# Reading the interface between a minibinder and a DUF7344 protein

The surface this binder covers is mostly helical, with arginines and histidines set among serines, a glutamate and a few nonpolar side chains. It belongs to a DUF7344 domain-containing protein from Haloterrigena, and the sequence shown may be a single domain of that protein.

Target sequence: MTNEGVSQDVALRLLSHAYRRALLECLDRHDAPVSLADAAADVARKCKGKPAPDISDAEIERINLSLHHSHVPRLSARDAVAYDRDRKTVTLTERGERVIAVHDRVSAD

Starting binder sequence: STPGDRKFDRAEREARRVARDALNAANLSPRQRKEIERQAKILLDFIEETHKESKDEEDDEEWENYFGPFMKGFRAVSRKIRALARAR

A model of the two together, with the target as the first chain:
């Protein structure tokens, strides 16, 4: 067994915010790096209670700001995602996959 | 109120001051005004959202580790607002 696991407590803290959950789910669906702009749009569609055409550009820009300056830093500090500063893209790490697996396990019960 | 609450209250007051000063700039075009208002709303919503997150299930000590990234975002939008007021 490798030491690349994540404690359940850490995983549950990372999963405590809807934007972080939506971001991880977005990244899990993609095989390649996702730009923060695209991620923000996906998170908005998942988390706002209105159809995509009704989500304003300002709302998406605000979510982008929160992802860039709050949620990505929190996830990156725990190695759940990797952020490419030059490309402004995010990828899911193996550790991030384990965080998602904790969520699936807790929700199944 | 907590020390975190005071920090976010101060940030909100500063954001409102930055927006007000920018909107009071001489010779502001309608386009400049609209964009300043848009960025001010983004900044205020960012502060409010981060403040709510800081109160939900977060250890106060752990939050200090992430206040730096918050302030980076705050300062970036504030600089954009000020620059918009000086643009032609």
């Amino acid at each position: 067994m490798t030491n690349e696991g994540v404690s359940q407590d850490v995983a549950l803290r990372l999963l405590s915010h809807a934007y972080r959950r939506a971001l991880l789910e977005c990244l899990d669906r993609h095989d390649a790096p996702v730009s923060l702009a695209d991620a923000a749009a996906d998170v908005a569609r998942k988390c706002k209670g209105k159809p995509a055409p009704d989500i304003s550009d300002a709302e998406i820009e605000r979510i982008n700001l929160s992802l860039h300056h709050s949620h990505v830093p929190r996830l990156s500090a725990r190695d759940a995602v990797a952020y490419d500063r030059d490309r402004k893209t995010v990828t899911l790490t193996e550790r991030g996959e384990r965080v998602i697996a904790v969520h699936d396990r807790v929700s199944a019960d | 109120s907590t020390p975190g609450d005071r920090k976010f209250d101060r940030a909100e007051r500063e954001a409102r001051r930055v927006a007000r000063d920018a909107l009071n700039a001489a010779n502001l075009s309608p386009r400049q005004r609209k964009e300043i208002e848009r960025q001010a709303k983004i900044l205020l919503d960012f502060i409010e959202e981060t403040h709510k997150e800081s109160k939900d299930e977060e250890d106060d000590e752990e939050w200090e580790n992430y206040f730096g990234p918050f302030m980076k975002g705050f300062r970036a939008v504030s600089r954009k607002i000020r620059a918009l007021a000086r643009a032609r």

The 88-residue binder meets this surface with its second and third helices. Every structure and change in binding described here is computed from a model of the interface, not measured. Each candidate is built from the incumbent, the best design so far, and compared with it. Target residues are always labelled as such; all others are the binder's.

## Along helices 2 and 3

What happens when Pro69, in helix 3, is mutated to Trp?

Prediction: Pro69 to Trp is predicted to be severely damaging. The proline rests against target His69 and Pro73, with a backbone hydrogen bond to that histidine. With tryptophan, the model finds no reliable binding arrangement, perhaps because the large indole cannot fit where the compact ring sits.

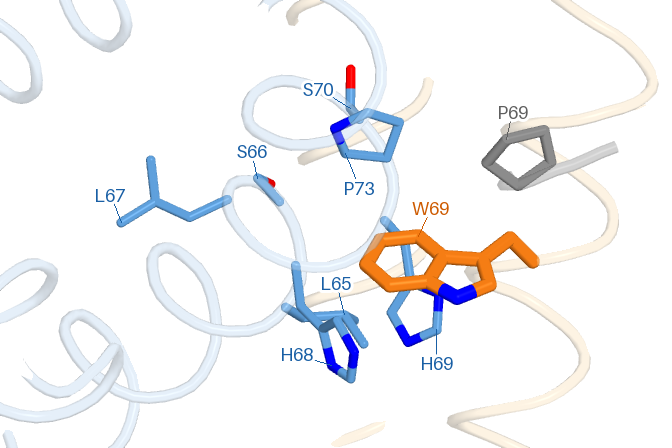
Pro69 to Trp, overlaid on the incumbent's pose, with the old side chain gray, the new one orange and target residues, including His69 and Pro73, blue. Only one of the repeated predictions is pictured each time, with dashes for its possible hydrogen bonds; the description keeps to bonds found in a majority of the models.

How does a candidate with Asp45 to Pro and Trp63 to Phe fare?

Prediction: The pair is expected to be very damaging. Asp45 in helix 2 forms a salt bridge with target Arg62, while Trp63 in helix 3 has no lasting target contact. The candidate cannot be placed with confidence. Proline removes the charge and may distort the helix, though either mutation could contribute.

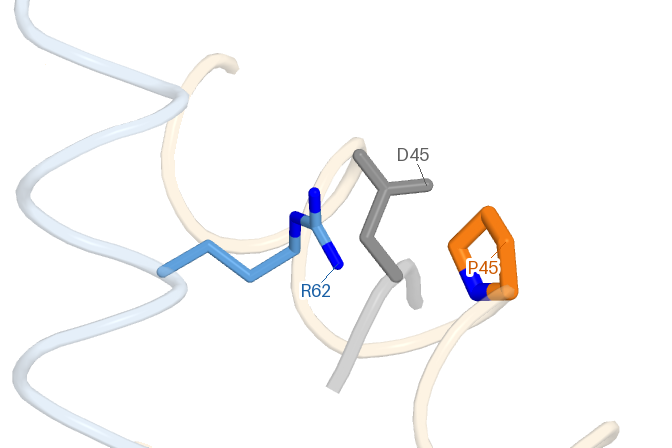
Asp45 to Pro beside target Arg62, overlaid on the incumbent's pose.

What is the effect of Glu49 to Leu, in helix 2?

Prediction: This mutation is predicted to be damaging. Glu49 hydrogen-bonds to target Ser66, which a leucine side chain cannot do. The new complex is uncertain, so the loss of that polar link is only a plausible explanation.

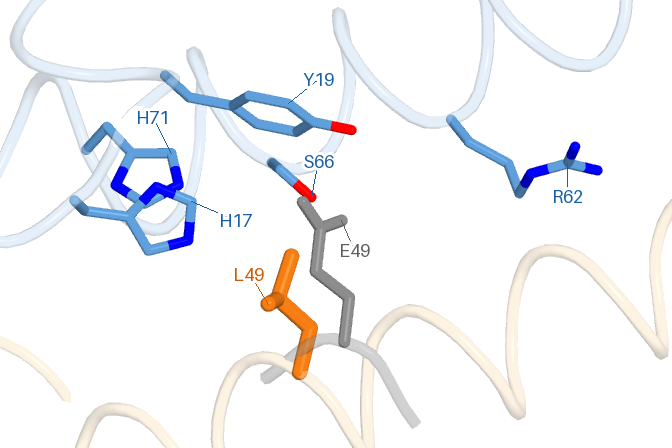
Glu49 to Leu among target His17, Tyr19, Arg62, Ser66 and His71.

## The end of helix 2 and the adjoining loop

What follows from combining Glu53 to Tyr with Glu58 to Tyr?

Prediction: The combination is predicted to be tolerated, with no clear change, and the starting design remains the incumbent. Tyr53 keeps the glutamate's contact with target His17 but gives up salt bridges to target Arg20 and Arg74. In the loop, previously unengaged position 58 now lies against target Arg74 and hydrogen-bonds to it, while Glu57 pairs with target Arg20. These gains may offset the losses.

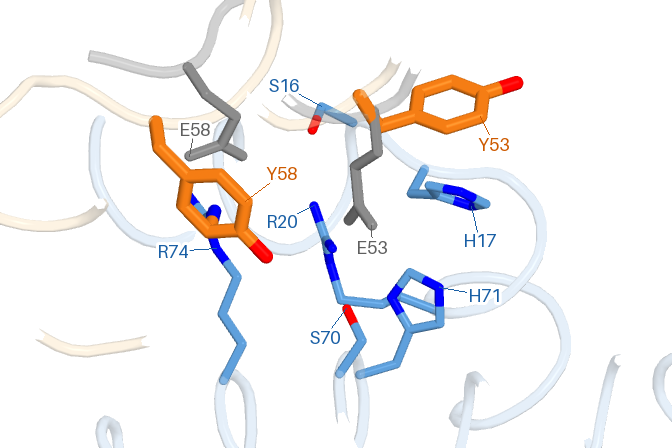
Glu53 to Tyr and Glu58 to Tyr near target His17, Arg20 and Arg74.

How does Thr50 to Val, in helix 2, compare?

Prediction: It is predicted to be highly advantageous, and this candidate becomes the incumbent. Thr50 has no consistent target contact, and Val50 only grazes target Ser70, so contacts hardly explain the gain. Exchanging a hydroxyl for a methyl may suit a partly buried position or steady the binder's fold.

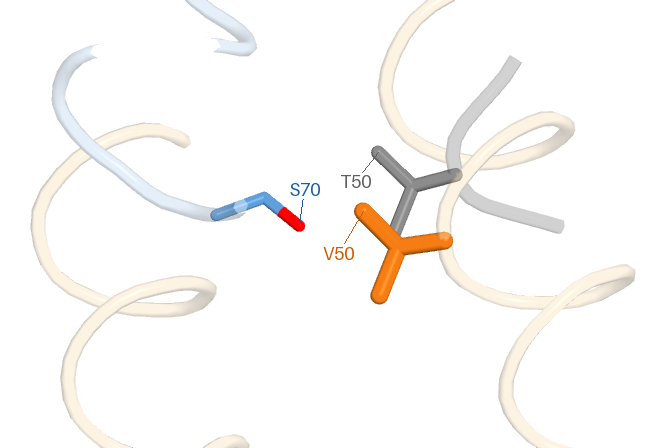
Thr50 to Val beside target Ser70.

With Val50 in place, what do Asp45 to Leu and Glu53 to Lys do?

Prediction: Together they are predicted to be strongly damaging. Leu45 still touches target Arg62 but lacks the backbone hydrogen bond Asp45 makes in the incumbent. Lys53 reaches target His17, Ser70 and His71, yet loses the salt bridges to target Arg20 and Arg74 and brings a positive charge near the former. Repulsion probably contributes, despite a new bridge from Glu57 to target Arg20.

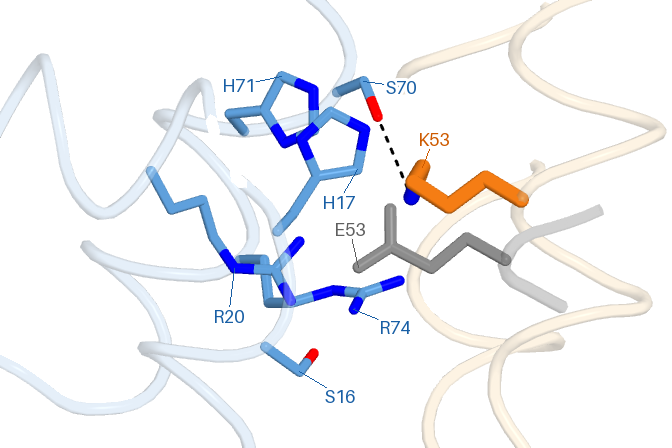
Glu53 to Lys among target His17, Arg20, Ser70, His71 and Arg74.

## The length of helix 2 and its neighbours

What comes of Arg38 to Tyr together with Gly73 to Ser?

Prediction: The model rates this pair as very damaging. Arg38 in helix 2 touches target Ala58 and pairs with target Glu61; Gly73 in helix 3 has a backbone hydrogen bond to target His69. No dependable complex emerges afterwards. Serine may crowd a close approach between the chains, but its effect cannot be separated from the tyrosine's.

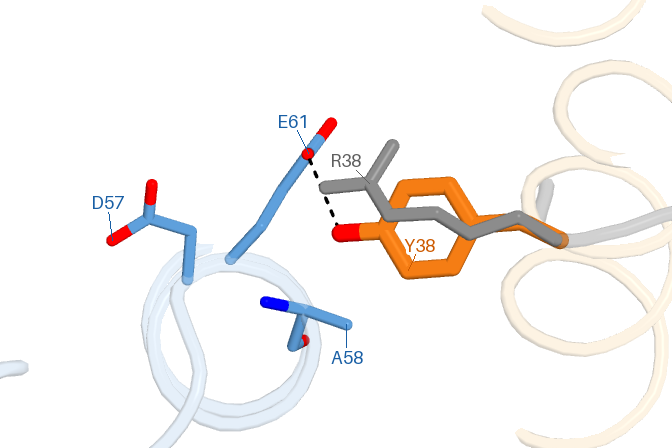
Arg38 to Tyr near target Asp57, Ala58 and Glu61.

Where does a candidate carrying Ile42 to Trp and Glu53 to Asp stand?

Prediction: These mutations are predicted to be severely damaging. Ile42 nestles against target Glu61 and Arg62, and Glu53 bridges to target Arg20 and Arg74. The candidate's placement is too uncertain to assign new contacts. Aspartate preserves the charge, making tryptophan's bulk the likelier cause, although this pair alone cannot settle that.

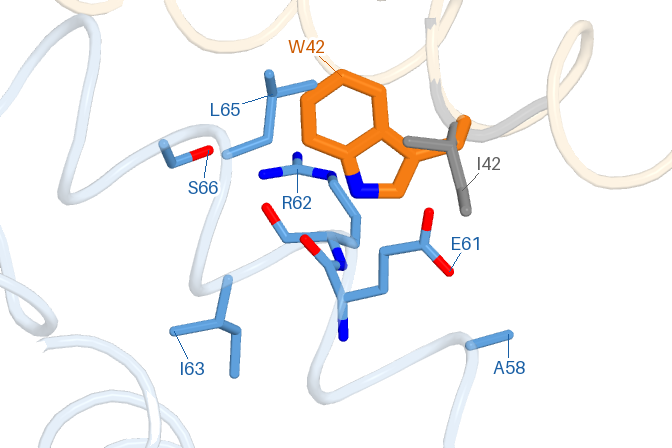
Ile42 to Trp near target Glu61, Arg62 and Leu65, overlaid on the incumbent's pose.

What does Glu49 to Met do?

Prediction: Methionine here is expected to be strongly damaging. In the incumbent, Glu49 hydrogen-bonds to target His17, Ser66 and His71 and forms a salt bridge with target Arg62. Met49 merely leans on target Ser66 and His71, while Glu53 picks up a contact with target His17. As with leucine, a nonpolar side chain seems unable to satisfy this polar site.

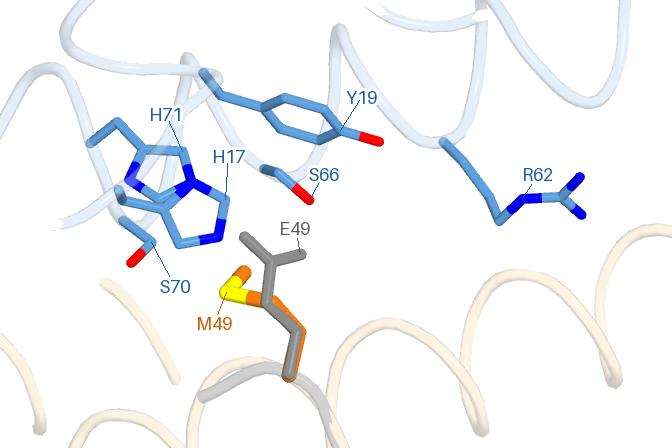
Glu49 to Met among target His17, Arg62, Ser66 and His71.

How does Glu53 to Asp fare on its own?

Prediction: The mutation is predicted to be advantageous, and it joins Val50 in the incumbent. Asp53 keeps the salt bridges to target Arg20 and Arg74 and adds contact with target His17. The backbones of Phe70 and target His69 also form a hydrogen bond. The shorter acid may let the chains settle closer, and its result points to Trp42 as the problem in the earlier pair.

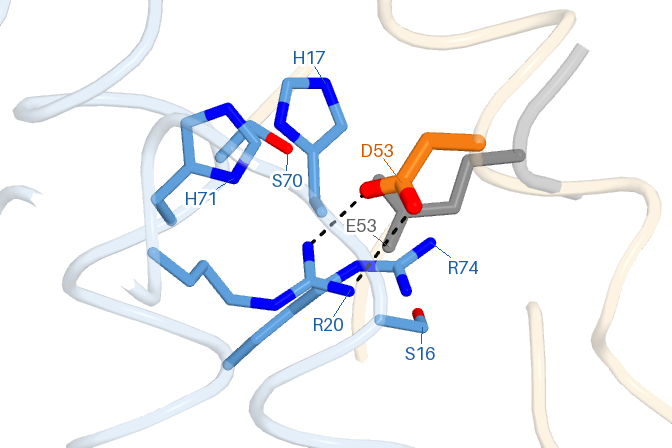
Glu53 to Asp near target His17, Arg20 and Arg74.

## Around target His69

What is the result of Asp53 to Gln with Pro69 to Asn?

Prediction: This combination is predicted to be damaging. Gln53 still touches target His17 but trades its salt bridges for hydrogen bonds to target Arg20 and Ser70. Asn69 stays against target Pro73, while positions 69 and 70 lose their backbone bonds to target His69. Glu49 also parts from target His17 and Tyr19. Either mutation could underlie this apparent loosening.

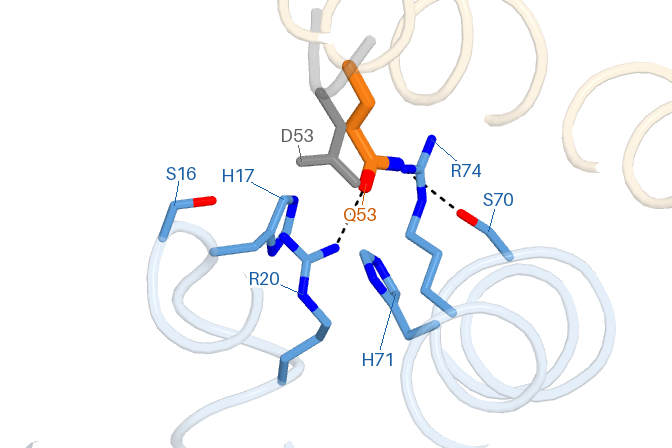
Asp53 to Gln among target His17, Arg20, Ser70 and Arg74.

What happens with Phe46 to Glu, in helix 2?

Prediction: A severely damaging effect is predicted. The phenyl ring lies across target Leu65, Ser66 and His69, and with glutamate the model settles on no convincing complex. Replacing a broad nonpolar surface with a charge that is costly to bury probably undermines the packing.

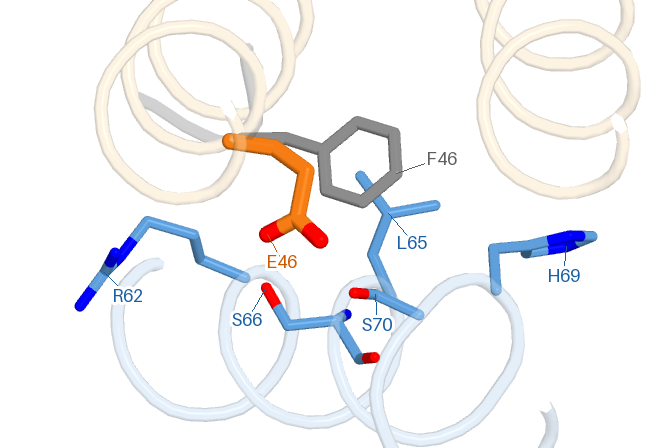
Phe46 to Glu near target Leu65, Ser66 and His69, overlaid on the incumbent's pose.

## The edges and middle of the interface

How do Arg38 to Lys and Glu57 to Ile perform together?

Prediction: They are predicted to be advantageous, and both enter the incumbent. Lys38 keeps contact with target Ala58 without the arginine's bridge to target Glu61. In the loop, Ile57 replaces a salt bridge to target Arg74 with packing. Asp56 now pairs with that arginine and touches target Arg13, and Asp53 gains a backbone hydrogen bond to target Arg74. This rearrangement may explain the gain, but neither mutation is tested alone.

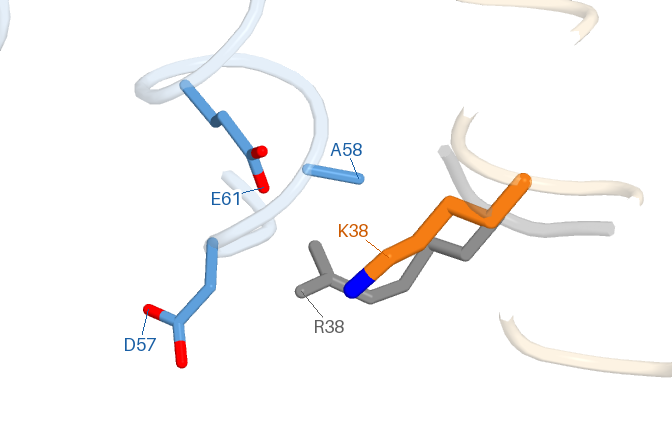
Arg38 to Lys near target Asp57, Ala58 and Glu61.

What do Lys38 to Phe and Phe46 to His bring?

Prediction: The pair is computed to be very damaging. Phe38 adds contact with target Glu61, but His46 retains only target Leu65 from the old ring's partners. Ile42, Asp45 and Glu49 each lose an interaction with target Arg62, and Lys72 settles against target His69, close to the like charge of target Arg85. The smaller, more polar ring at 46 is a likely contributor.

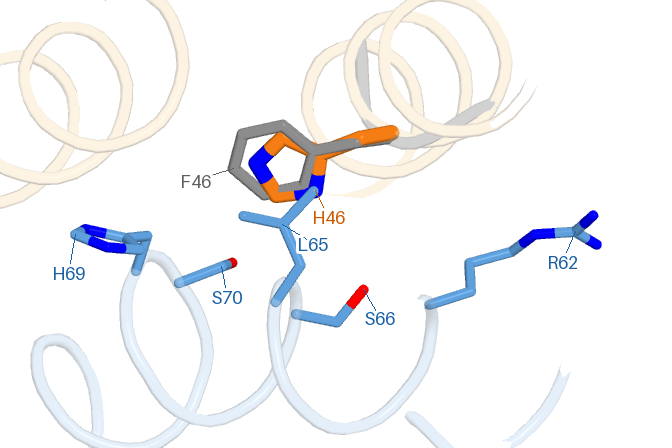
Phe46 to His among target Arg62, Leu65, Ser66 and His69.

What if Ile42 to Trp is paired with Lys72 to Leu?

Prediction: This pairing is predicted to be strongly damaging. Position 72 in helix 3 only brushes target His69 with either residue. Trp42 keeps target Arg62 but exchanges target Glu61 for target Leu65. Although Tyr66 gains contact with target Ser70, Lys38 leaves target Ala58, and Gln39 and Asp45 lose hydrogen bonds to target Glu61 and Arg62, respectively. The indole may wedge this stretch of helix away.

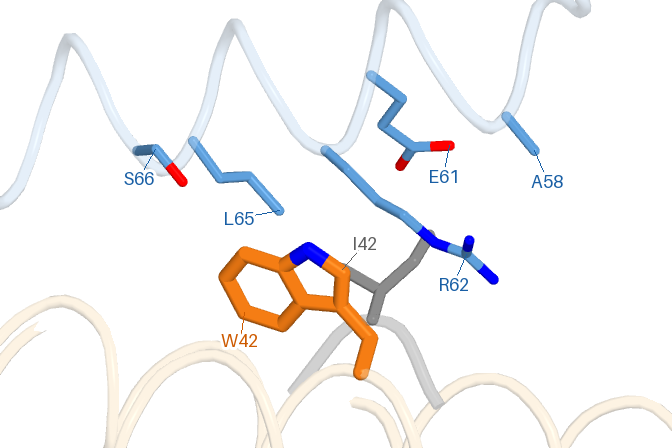
Ile42 to Trp among target Ala58, Glu61, Arg62 and Leu65.

How does the binder respond to Asp53 to Pro and Lys80 to His?

Prediction: The mutations are expected to be severely damaging. Asp53 forms salt bridges with target Arg20 and Arg74, as Lys80 in helix 3 does with target Glu61. The candidate has no trustworthy position on the target. Proline removes the acid and may disrupt the end of helix 2, though histidine's share is unknown.

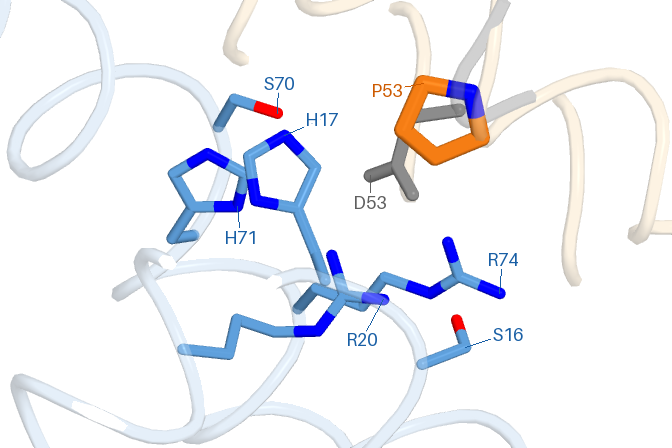
Asp53 to Pro near target His17, Arg20 and Arg74, overlaid on the incumbent's pose.

What is the effect of Lys80 to Ala?

Prediction: Alanine is predicted to be tolerated, making little difference, and the incumbent keeps Lys80. Ala80 has no lasting target contact, but Lys38 takes over the salt bridge to target Glu61. One lysine appears able to stand in for the other.

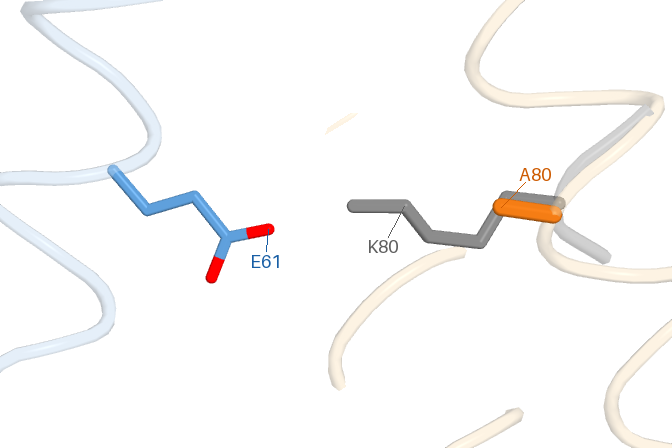
Lys80 to Ala beside target Glu61.

How does Phe46 to Leu compare with the incumbent?

Prediction: Leucine is predicted to be highly damaging. It only skims target Leu65 and Ser66 and no longer reaches target His69. Ile42 loses contact with target Arg62, Asp45 swaps its backbone bond to that arginine for a salt bridge, and Glu49 leaves target Tyr19. Hydrophobicity alone seems insufficient without the ring's size and flat shape.

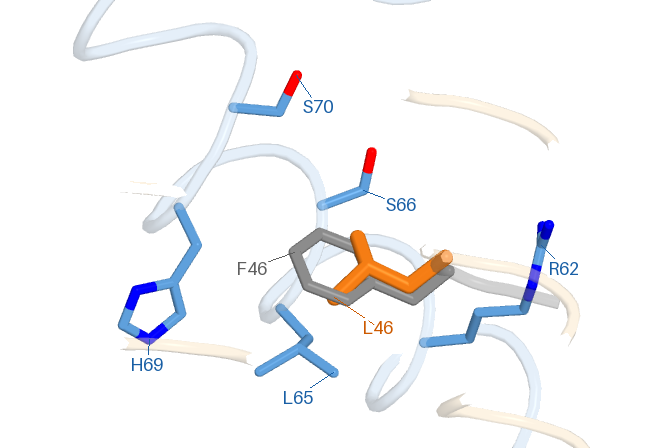
Phe46 to Leu among target Arg62, Leu65, Ser66 and His69.

## The whole interface

The best design overall carries Arg38 to Lys, Thr50 to Val, Glu53 to Asp and Glu57 to Ile. Together these are predicted to be highly advantageous relative to the start, and the interface is modelled with confidence.

Final binder sequence: STPGDRKFDRAEREARRVARDALNAANLSPRQRKEIEKQAKILLDFIEEVHKDSKDIEDDEEWENYFGPFMKGFRAVSRKIRALARAR

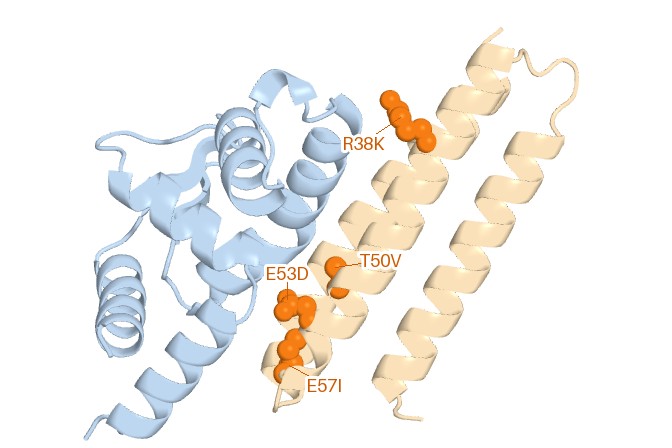
The final complex, with the target pale blue, the binder pale orange and the side chains that differ from the start as orange spheres.

The predictions favor a helix 2 that offers an aromatic ring followed by acids. Phenylalanine at 46 covers target Leu65, Ser66 and His69, and glutamate at 49 links target His17, Arg62, Ser66 and His71. At 53, aspartate is preferred to glutamate for meeting target Arg20 and Arg74, although tyrosine is tolerated alongside Tyr58. Valine is strongly favored over threonine at 50 despite scant contact, and isoleucine suits position 42.

On helix 3, the favored designs keep compact Pro69 and Gly73, which join Phe70 in backbone bonding to target His69. The edges appear more adaptable: Lys38 and Ile57 are favored as a pair, and the Lys80 salt bridge is dispensable with Lys38 present.

The predictions argue against smaller or charged replacements at 46, nonpolar residues at 49 and tryptophan at 69. Less directly, because the evidence comes from paired mutations, they also discourage tryptophan at 42, a positive charge at 53, serine at 73 and proline within helix 2.